# A helical minibinder on a fungal cystatin domain

The surface the binder covers is a stretch of β-strands and neighbouring loops, where aromatic side chains lie among charged ones. It belongs to a cystatin domain-containing protein from Mucoromycota.

Target sequence: MSDAQNNNMGPVRPADDEAKAVFHEVKQAVVDKLKHNDNVHDLHLLDDLKVIDTYKLVEYATEEVAYGINYFGKIEVDDDKYIHVRCHKSNDNQIDFYSILTEGTAIWSREEPLKYFID

Starting binder: SRVFTERILKEIDEATYFLGKRFVRLLERKRETGEVDREELRKLKGLYEEQRAYYEELRRQGLRDERIEEYLRMIEEIIEILQ

Folding the sequences together gives this model.
Amino acid sequence: MSDAQNNNMGPVRPADDEAKAVFHEVKQAVVDKLKHNDNVHDLHLLDDLKVIDTYKLVEYATEEVAYGINYFGKIEVDDDKYIHVRCHKSNDNQIDFYSILTEGTAIWSREEPLKYFID
Amino acid sequence: SRVFTERILKEIDEATYFLGKRFVRLLERKRETGEVDREELRKLKGLYEEQRAYYEELRRQGLRDERIEEYLRMIEEIIEILQ
């Protein structure tokens, strides 16, 4: 019964250069958010993330809204470890981080599909 | 509490969040550099004035939700700061 089902997210698409640039711009905000994760299970993974150099957008989707475009991305951060990130590009092309999908964990497997979320 | 009302409020909340980030960033840059980005200031003032007008119209149309009143109070404070 969450608002997650009331959205206009488009189809999931493979990463392209435009989307890669969008998610690259928010990378530091994503890393900062993961460092402040309250989930005890994920705290161990946060230490591992300090030393990884992988941040590879695999696929994404967009939602057009009156104030810009919401971007939802599935990002590989280690072998078979993915995070789902949401950010926003304003109508005057400012890109801002919004959230990371966290439903008990922020770290997902390859099989977890990219879906609309708010978090 | 209709689906239409919650969708409007979700969009308002998200738009407010992103304008807030730009506002904070403007203030931080001013603090760091001693100079105000005048183009961003002008854009932000216009965007907040548009939000105020939209929220006031929703209120006139009968949307009664305490979140609208909170957003309007916050917007008035921000507009005063941006003067």
């Amino acid at each position: 019964m969450s608002d997650a089902q009331n959205n206009n997210m488009g189809p999931v698409r493979p990463a392209d250069d435009e989307a890669k640039a969008v998610f690259h711009e928010v990378k530091q905000a994503v890393v900062d958010k993961l460092k402040h994760n309250d989930n005890v299970h994920d705290l161990h993974l946060l230490d591992d993330l300090k030393v990884i150099d992988t941040y590879k957008l695999v696929e994404y989707a967009t939602e057009e809204v009156a104030y810009g475009i919401n971007y939802f991305g599935k990002i590989e951060v280690d072998d078979d470890k993915y995070i789902h990130v949401r950010c926003h590009k304003s109508n005057d092309n400012q890109i801002d981080f919004y959230s990371i999908l966290t439903e008990g964990t922020a770290i997902w497997s390859r099989e977890e599909p990219l879906k609309y979320f708010i978090d | 509490s209709r689906v239409f009302t919650e969708r409007i409020l979700k969009e308002i909340d998200e738009a407010t969040y992103f304008l807030g980030k730009r506002f904070v960033r403007l203030l931080e840059r001013k603090r760091e550099t001693g100079e105000v980005d005048r183009e961003e200031l002008r854009k932000l003032k216009g965007l907040y004035e548009e939000q105020r007008a939209y929220y006031e119209e929703l209120r006139r149309q009968g949307l009664r939700d305490e979140r609208i009143e909170e957003y309007l109070r916050m917007i008035e404070e921000i507009i005063e700061i941006l003067q």

All structures and outcomes here are computed, and none rests on a binding measurement.

The binder has three helices, and the first makes most of the contacts. Each candidate is compared with the template, the best design so far, which changes only when a candidate beats it.

## Along the first helix

What does E6Y do, putting an aromatic ring at the binder's Glu6, which has no lasting contact with the target?

Result: Predicted binding is unchanged. Tyrosine finds no steady partner either, so its larger surface probably goes unused.

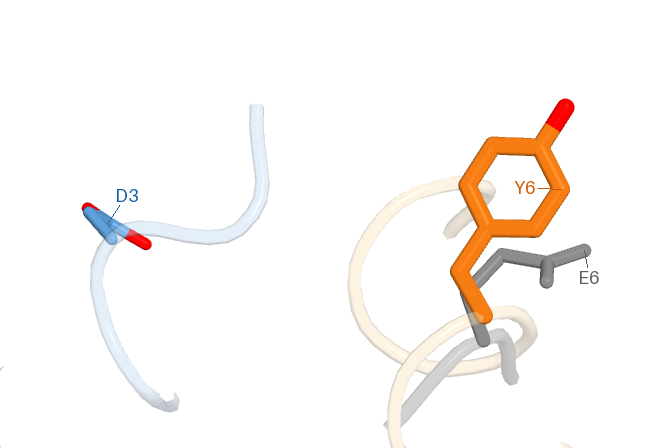
E6Y near target Asp3, with the old side chain gray, the new one orange and target residues blue. Here and below, any dashes link polar atoms that lie close in one sampled model; the text goes by what most predictions agree on, which may be fewer bonds.

What about Y17R with R22E? Binder Tyr17 rests on target Tyr98, while binder Arg22 forms a salt bridge with target Asp92 and lies against Gln94.

Result: The candidate is far less likely to bind, by the model, and has no reliable placement. Losing aromatic packing could be responsible, as could facing an aspartate with another acid.

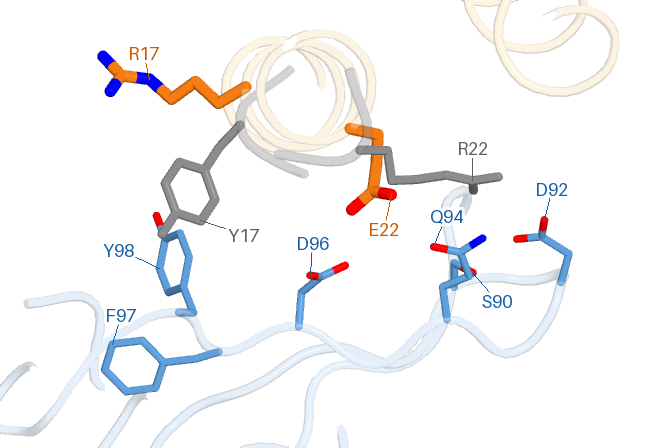
R22E and Y17R overlaid on the template's pose, near target Asp92, Gln94 and Tyr98.

How do G20N, R25K and R29E fare together? Binder Arg25 hydrogen-bonds to target Gln94 and pairs with Asp96; binder Gly20 and Arg29 make no steady contact.

Result: They come out behind in the prediction, with an uncertain pose. The cost cannot be assigned to any one substitution.

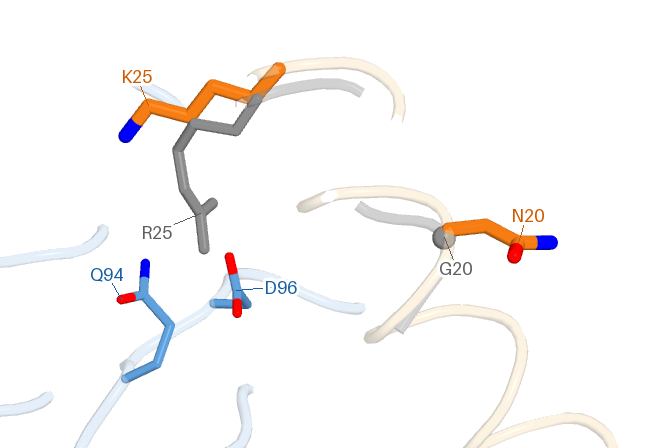
R25K and G20N, with target Gln94 and Asp96.

And R25K alone, shortening the side chain that reaches target Gln94 and Asp96?

Result: Predicted binding is improved, and this becomes the template. Lys25 holds neither partner, but binder Glu11 now meets target Val65, and binder Leu47 meets target Asn91 and Asp92. Releasing the arginine may let the binder settle better. The previous loss therefore probably involves G20N or R29E.

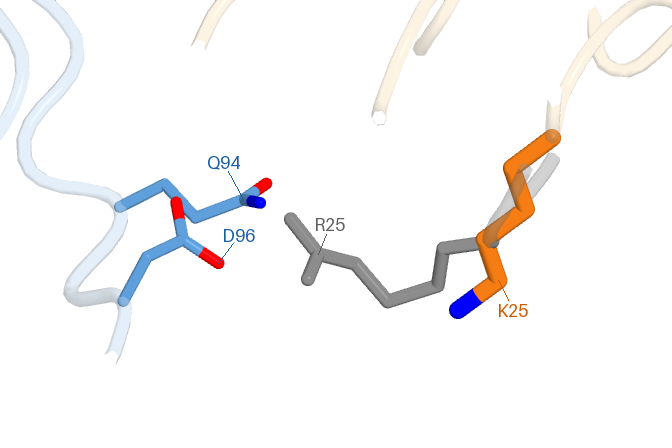
R25K beside target Gln94 and Asp96.

## Around the target's loops

What follows from E11S with Y54F? Binder Glu11 lies against target Val65 and Tyr67, and binder Tyr54 against Ala66 in the same loop.

Result: The prediction puts this candidate far behind, without a dependable pose. Serine may be too short to cover the loop, or the tyrosine hydroxyl may matter.

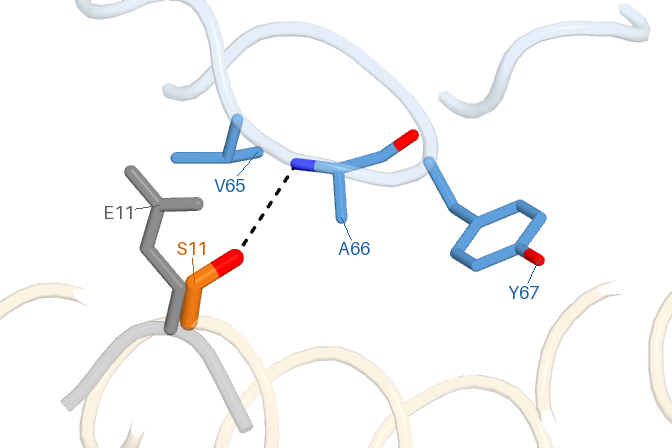
E11S with target Val65, Ala66 and Tyr67.

Does R2Q matter, removing a charge at the start of the binder, where Arg2 has no regular partner?

Result: Predicted binding stays about the same. Gln2 also remains free, suggesting that this position lies outside the working interface.

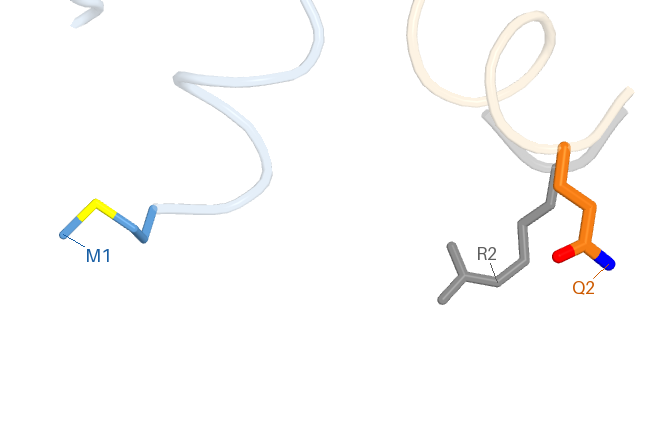
R2Q near target Met1.

What happens with E6Q, K10E and R22Y? Binder Glu6 grazes target Asn6. Binder Lys10 pairs with target Glu63, sits near the like charge of Arg86, and both packs against and hydrogen-bonds to Tyr116. Binder Arg22 still contacts target Asp92 and Gln94.

Result: The candidate is predicted to bind much more weakly, and its placement is unclear. Both removed positive charges faced target acids, so either loss is a plausible cause.

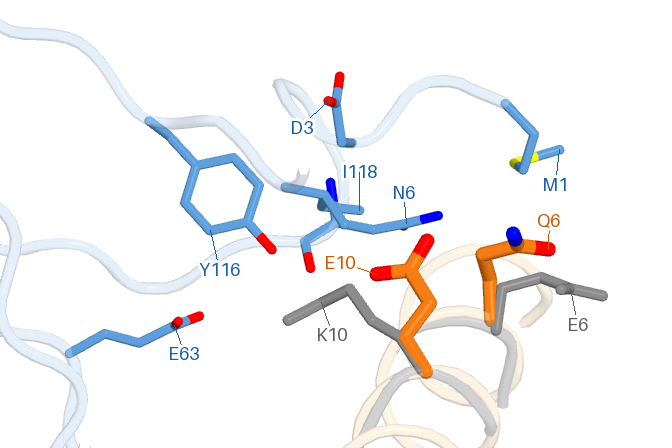
K10E and E6Q overlaid on the template's pose, near target Asn6, Glu63 and Tyr116.

What if neutral amides, K10Q and R22N, replace the binder's partners for target Glu63 and Asp92?

Result: Predicted binding is again greatly reduced, with no settled pose. Since no acid is introduced, at least one of these positions seems to need a long, positive side chain.

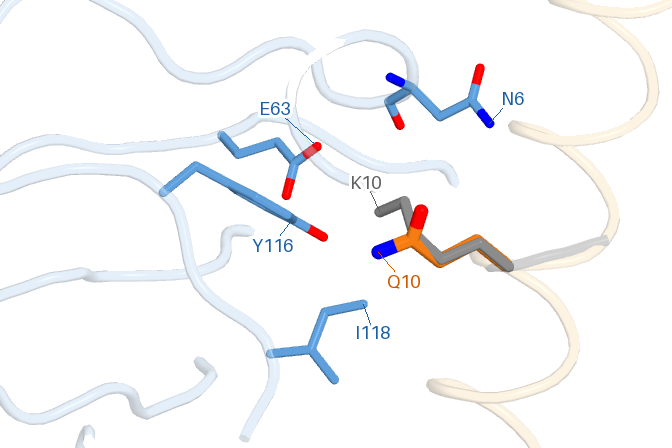
K10Q overlaid on the template's pose, near target Glu63 and Tyr116.

How does L47K fare on the second helix, where binder Leu47 leans on target Asn91 and Asp92?

Result: It is less likely to bind, by the model. Lys47 gains a hydrogen bond to target His88 and a salt bridge to Asp96, but the binder shifts. Despite other new contacts, its Glu14 leaves target Tyr67 and its Tyr17 leaves Tyr98. The new charge pair may cost more in fit than it supplies.

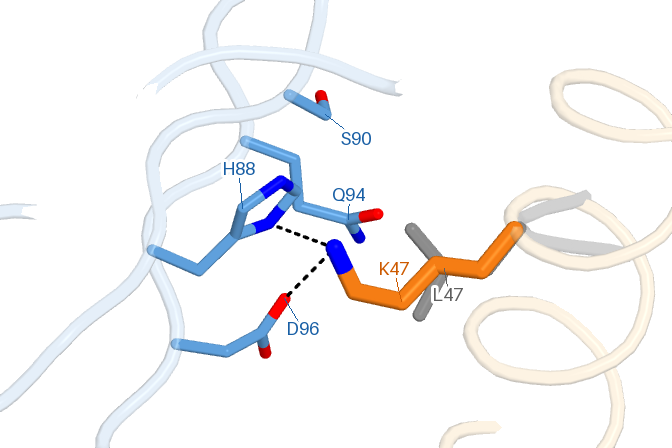
L47K, with the old binder overlaid on the new pose, near target His88 and Asp96.

What of E6M, R22K and E50S? Binder Glu6 brushes target Asn6, binder Arg22 pairs with target Asp92, and binder Glu50 hydrogen-bonds to target Asn91.

Result: This candidate comes out far behind in the prediction and cannot be placed reliably. Lysine keeps the charge at position 22, so arginine's reach and forked tip may matter, although the other substitutions could also explain the loss.

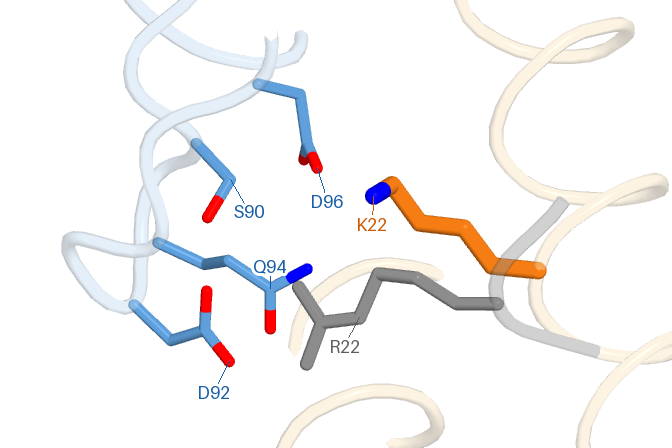
R22K overlaid on the template's pose, near target Asp92 and Gln94.

## Across the first two helices

What do two lysine-to-arginine substitutions, K10R and K43R, bring? Binder Lys10 contacts target Glu63 and Tyr116, while binder Lys43 only skims target Asp92.

Result: The pair is predicted to bind more tightly and is carried forward. Arg10 gives up Glu63 but keeps Tyr116 and hydrogen-bonds to the backbone of target Asp3 and Asn6. Binder Val3 and Arg7 also bond to that asparagine, and Arg43 forms a salt bridge with target Asp92. Arginine's extra hydrogen-bond donors plausibly help, though the two substitutions share the credit.

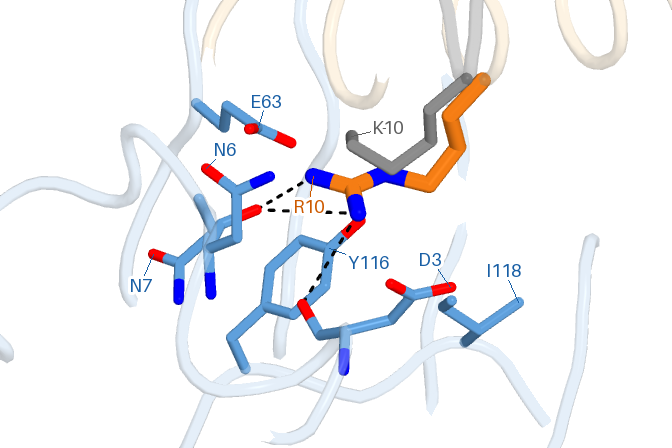
K10R with target Asp3, Asn6, Glu63 and Tyr116.

Where do K21I, K25R and L47A lead? Binder Lys21 just reaches target Asp96, binder Lys25 has no steady partner, and binder Leu47 rests on target Asn91 and Asp92.

Result: Predicted binding is reduced. Ile21 packs against target Asp96 and Arg25 regains its salt bridge there, while Ala47 loses contact. Binder Glu11 also leaves target Val65, and binder Glu50 leaves Asn91. Arg25 is a suspect, since replacing it helped earlier.

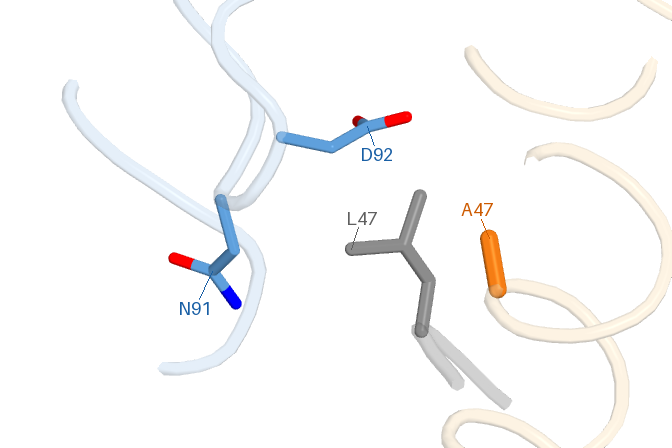
L47A beside target Asn91 and Asp92.

How does the interface respond to R7V, F18W and R22I? Binder Arg7 hydrogen-bonds to target Asn6, and binder Arg22 pairs with target Asp92. Binder Phe18 nestles among target Tyr67, His88, Asp96 and Tyr98.

Result: The model finds binding far less likely and gives no trustworthy pose. Tryptophan may crowd the site, but losing either arginine could also account for this.

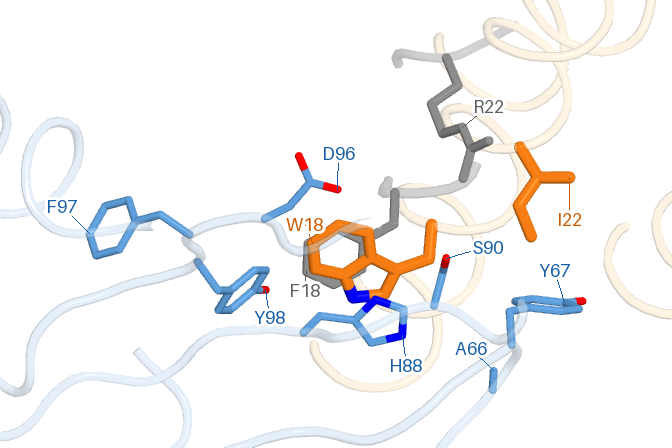
F18W and R22I with target Tyr67, His88, Asp96 and Tyr98.

What does E14S do by itself? Binder Glu14 forms a salt bridge with target Arg86, and it touches and hydrogen-bonds to Tyr67.

Result: Predicted binding falls sharply, and the pose becomes uncertain. Here a single substitution is responsible. Serine is short and neutral, so it probably can neither reach the arginine nor balance its charge.

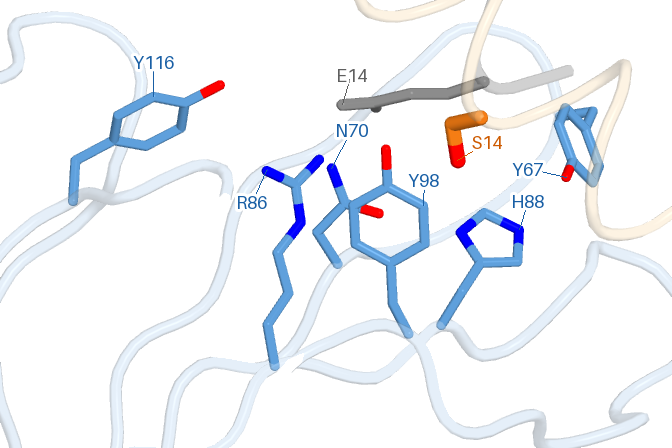
E14S with target Tyr67, Asn70 and Arg86.

What about V3E with K21I and L47A? Binder Val3 touches target Asn6 and bonds to it through the backbone. Binder Lys21 grazes target Asp96, and binder Leu47 lies on target Asn91 and Asp92.

Result: The candidate comes out ahead in the prediction and becomes the template. Glu3 keeps valine's contacts, Ile21 has no steady partner, and Ala47 brushes target Tyr67. Binder Leu19 now packs against that tyrosine and binder Arg22 hydrogen-bonds to it, while binder Glu11 and Glu14 let it go. K21I and L47A also appeared in a weaker candidate, so the difference lies in adding Glu3, keeping Lys25, or both.

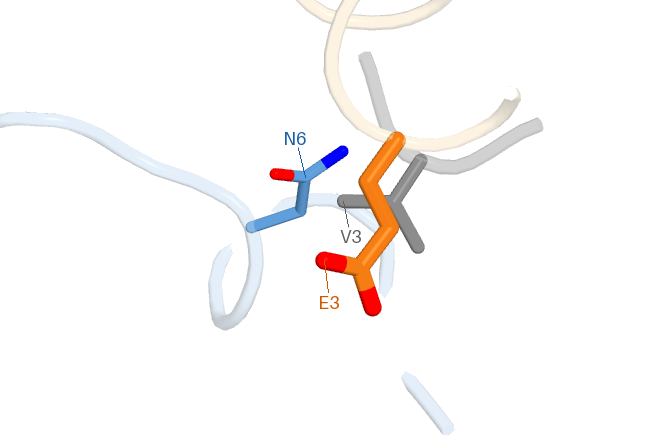
V3E beside target Asn6.

How do R7H, F18V and Q51A fare? Binder Arg7 contacts target Asn6 and Asn7, binder Phe18 sits between target Tyr67, His88, Asp96 and Tyr98, and binder Gln51 skims target Ala66 and Tyr67.

Result: They are predicted to bind far more weakly, with no clear placement. Valine may leave a gap where the phenyl ring sat, and histidine may fall short of the asparagines, but these effects are not separated.

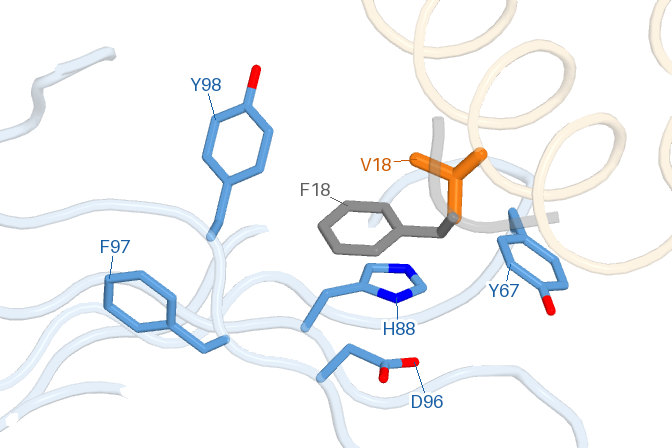
F18V overlaid on the template's pose, among target Tyr67, His88 and Tyr98.

## The rim and the third helix

What comes of E6Q, Y71F and E80A? Binder Glu6 sits near the like charge of target Asp3, while Tyr71 and Glu80, on the binder's third helix, have no steady target contact.

Result: Predicted binding is essentially unchanged, so the template stays. Gln6 hydrogen-bonds to target Asn6, binder Glu50 and Gln51 gain loop contacts, and Phe71 and Ala80 remain uninvolved. Such additions at the rim may be worth little.

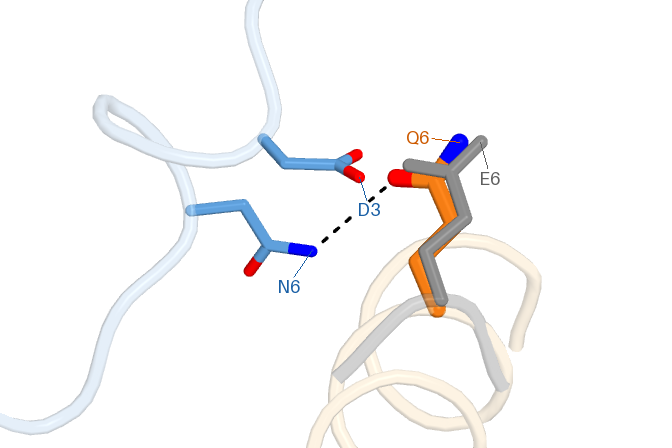
E6Q with target Asp3 and Asn6.

And M74E with I78V, where the binder's Met74 and Ile78 likewise make no lasting contact with the target?

Result: The candidate falls far behind in the prediction. Neither new residue engages the target, yet binder Glu11 loses target Val65 and Ala66, binder Glu14 trades target Asn70 for Tyr67, and binder Ile21 meets target Asp96. A charge and a smaller side chain may disturb the binder's own hydrophobic core, altering how it presents the first helix.

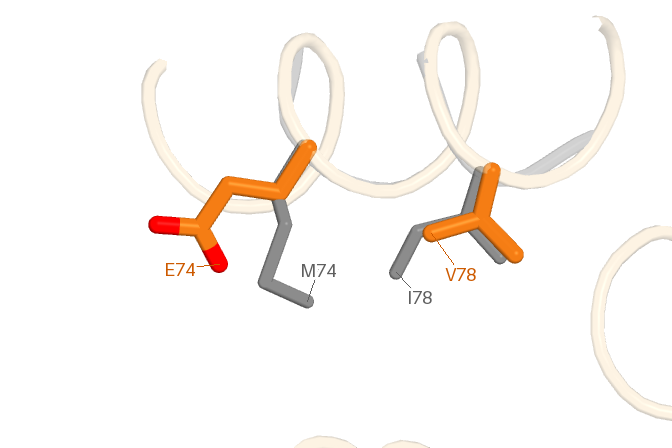
M74E and I78V, with the old binder overlaid on the new pose and no target residue close enough to draw.

What do E6D and R43K change? Binder Glu6 lies near target Asp3, and binder Arg43 holds target Asp92 by a salt bridge and a backbone hydrogen bond.

Result: The prediction leaves them level with the template, which is kept. Asp6 only brushes target Asn6, and Lys43 only brushes target Asp92. This hints that K10R mattered more than K43R in their joint gain.

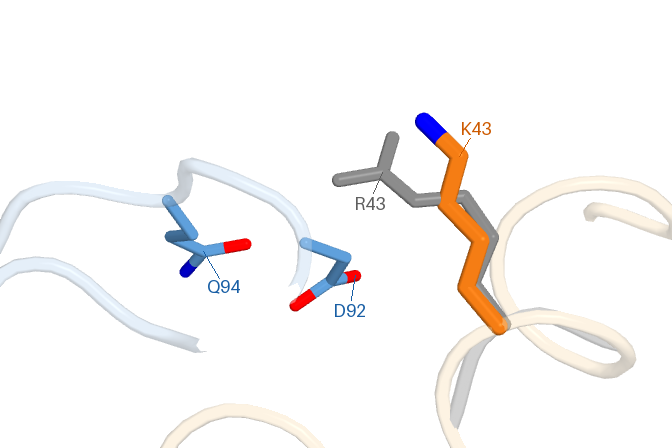
R43K beside target Asp92 and Gln94.

## The interface as a whole

The best design carries V3E, K10R, K21I, R25K, K43R and L47A. It is far more likely to bind than the starting design, by the model, and its interface is predicted with confidence.

Final binder: SREFTERILREIDEATYFLGIRFVKLLERKRETGEVDREELRRLKGAYEEQRAYYEELRRQGLRDERIEEYLRMIEEIIEILQ

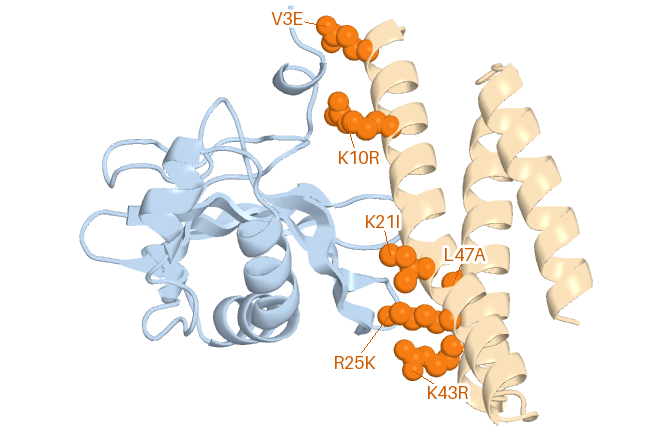
The final complex, with the target pale blue, the binder pale orange and side chains that differ from the start as orange spheres.

The predictions favor a first helix with an aromatic centre held between charged side chains. The clearest need is binder Glu14, a long acid facing target Arg86. Arginine is favored at binder position 10, against target Tyr116 and the backbone near the target's N-terminus, and at position 22, beside target Asp92. Binder Phe18 and Tyr17 cover the target's aromatic patch, Arg7 holds target Asn6, and Glu11 and Tyr54 cover the loop around target Ala66. Apart from Glu14, these preferences rest on combined substitutions and are less certain.

Binder positions 2 and 6 appear tolerant, and position 43 seems to accept either lysine or arginine. The predictions argue against arginine at 25 and lysine at 47, even though both make salt bridges to target Asp96. They also favor leaving Met74 and Ile78 intact, since changes away from the target can still unsettle the interface.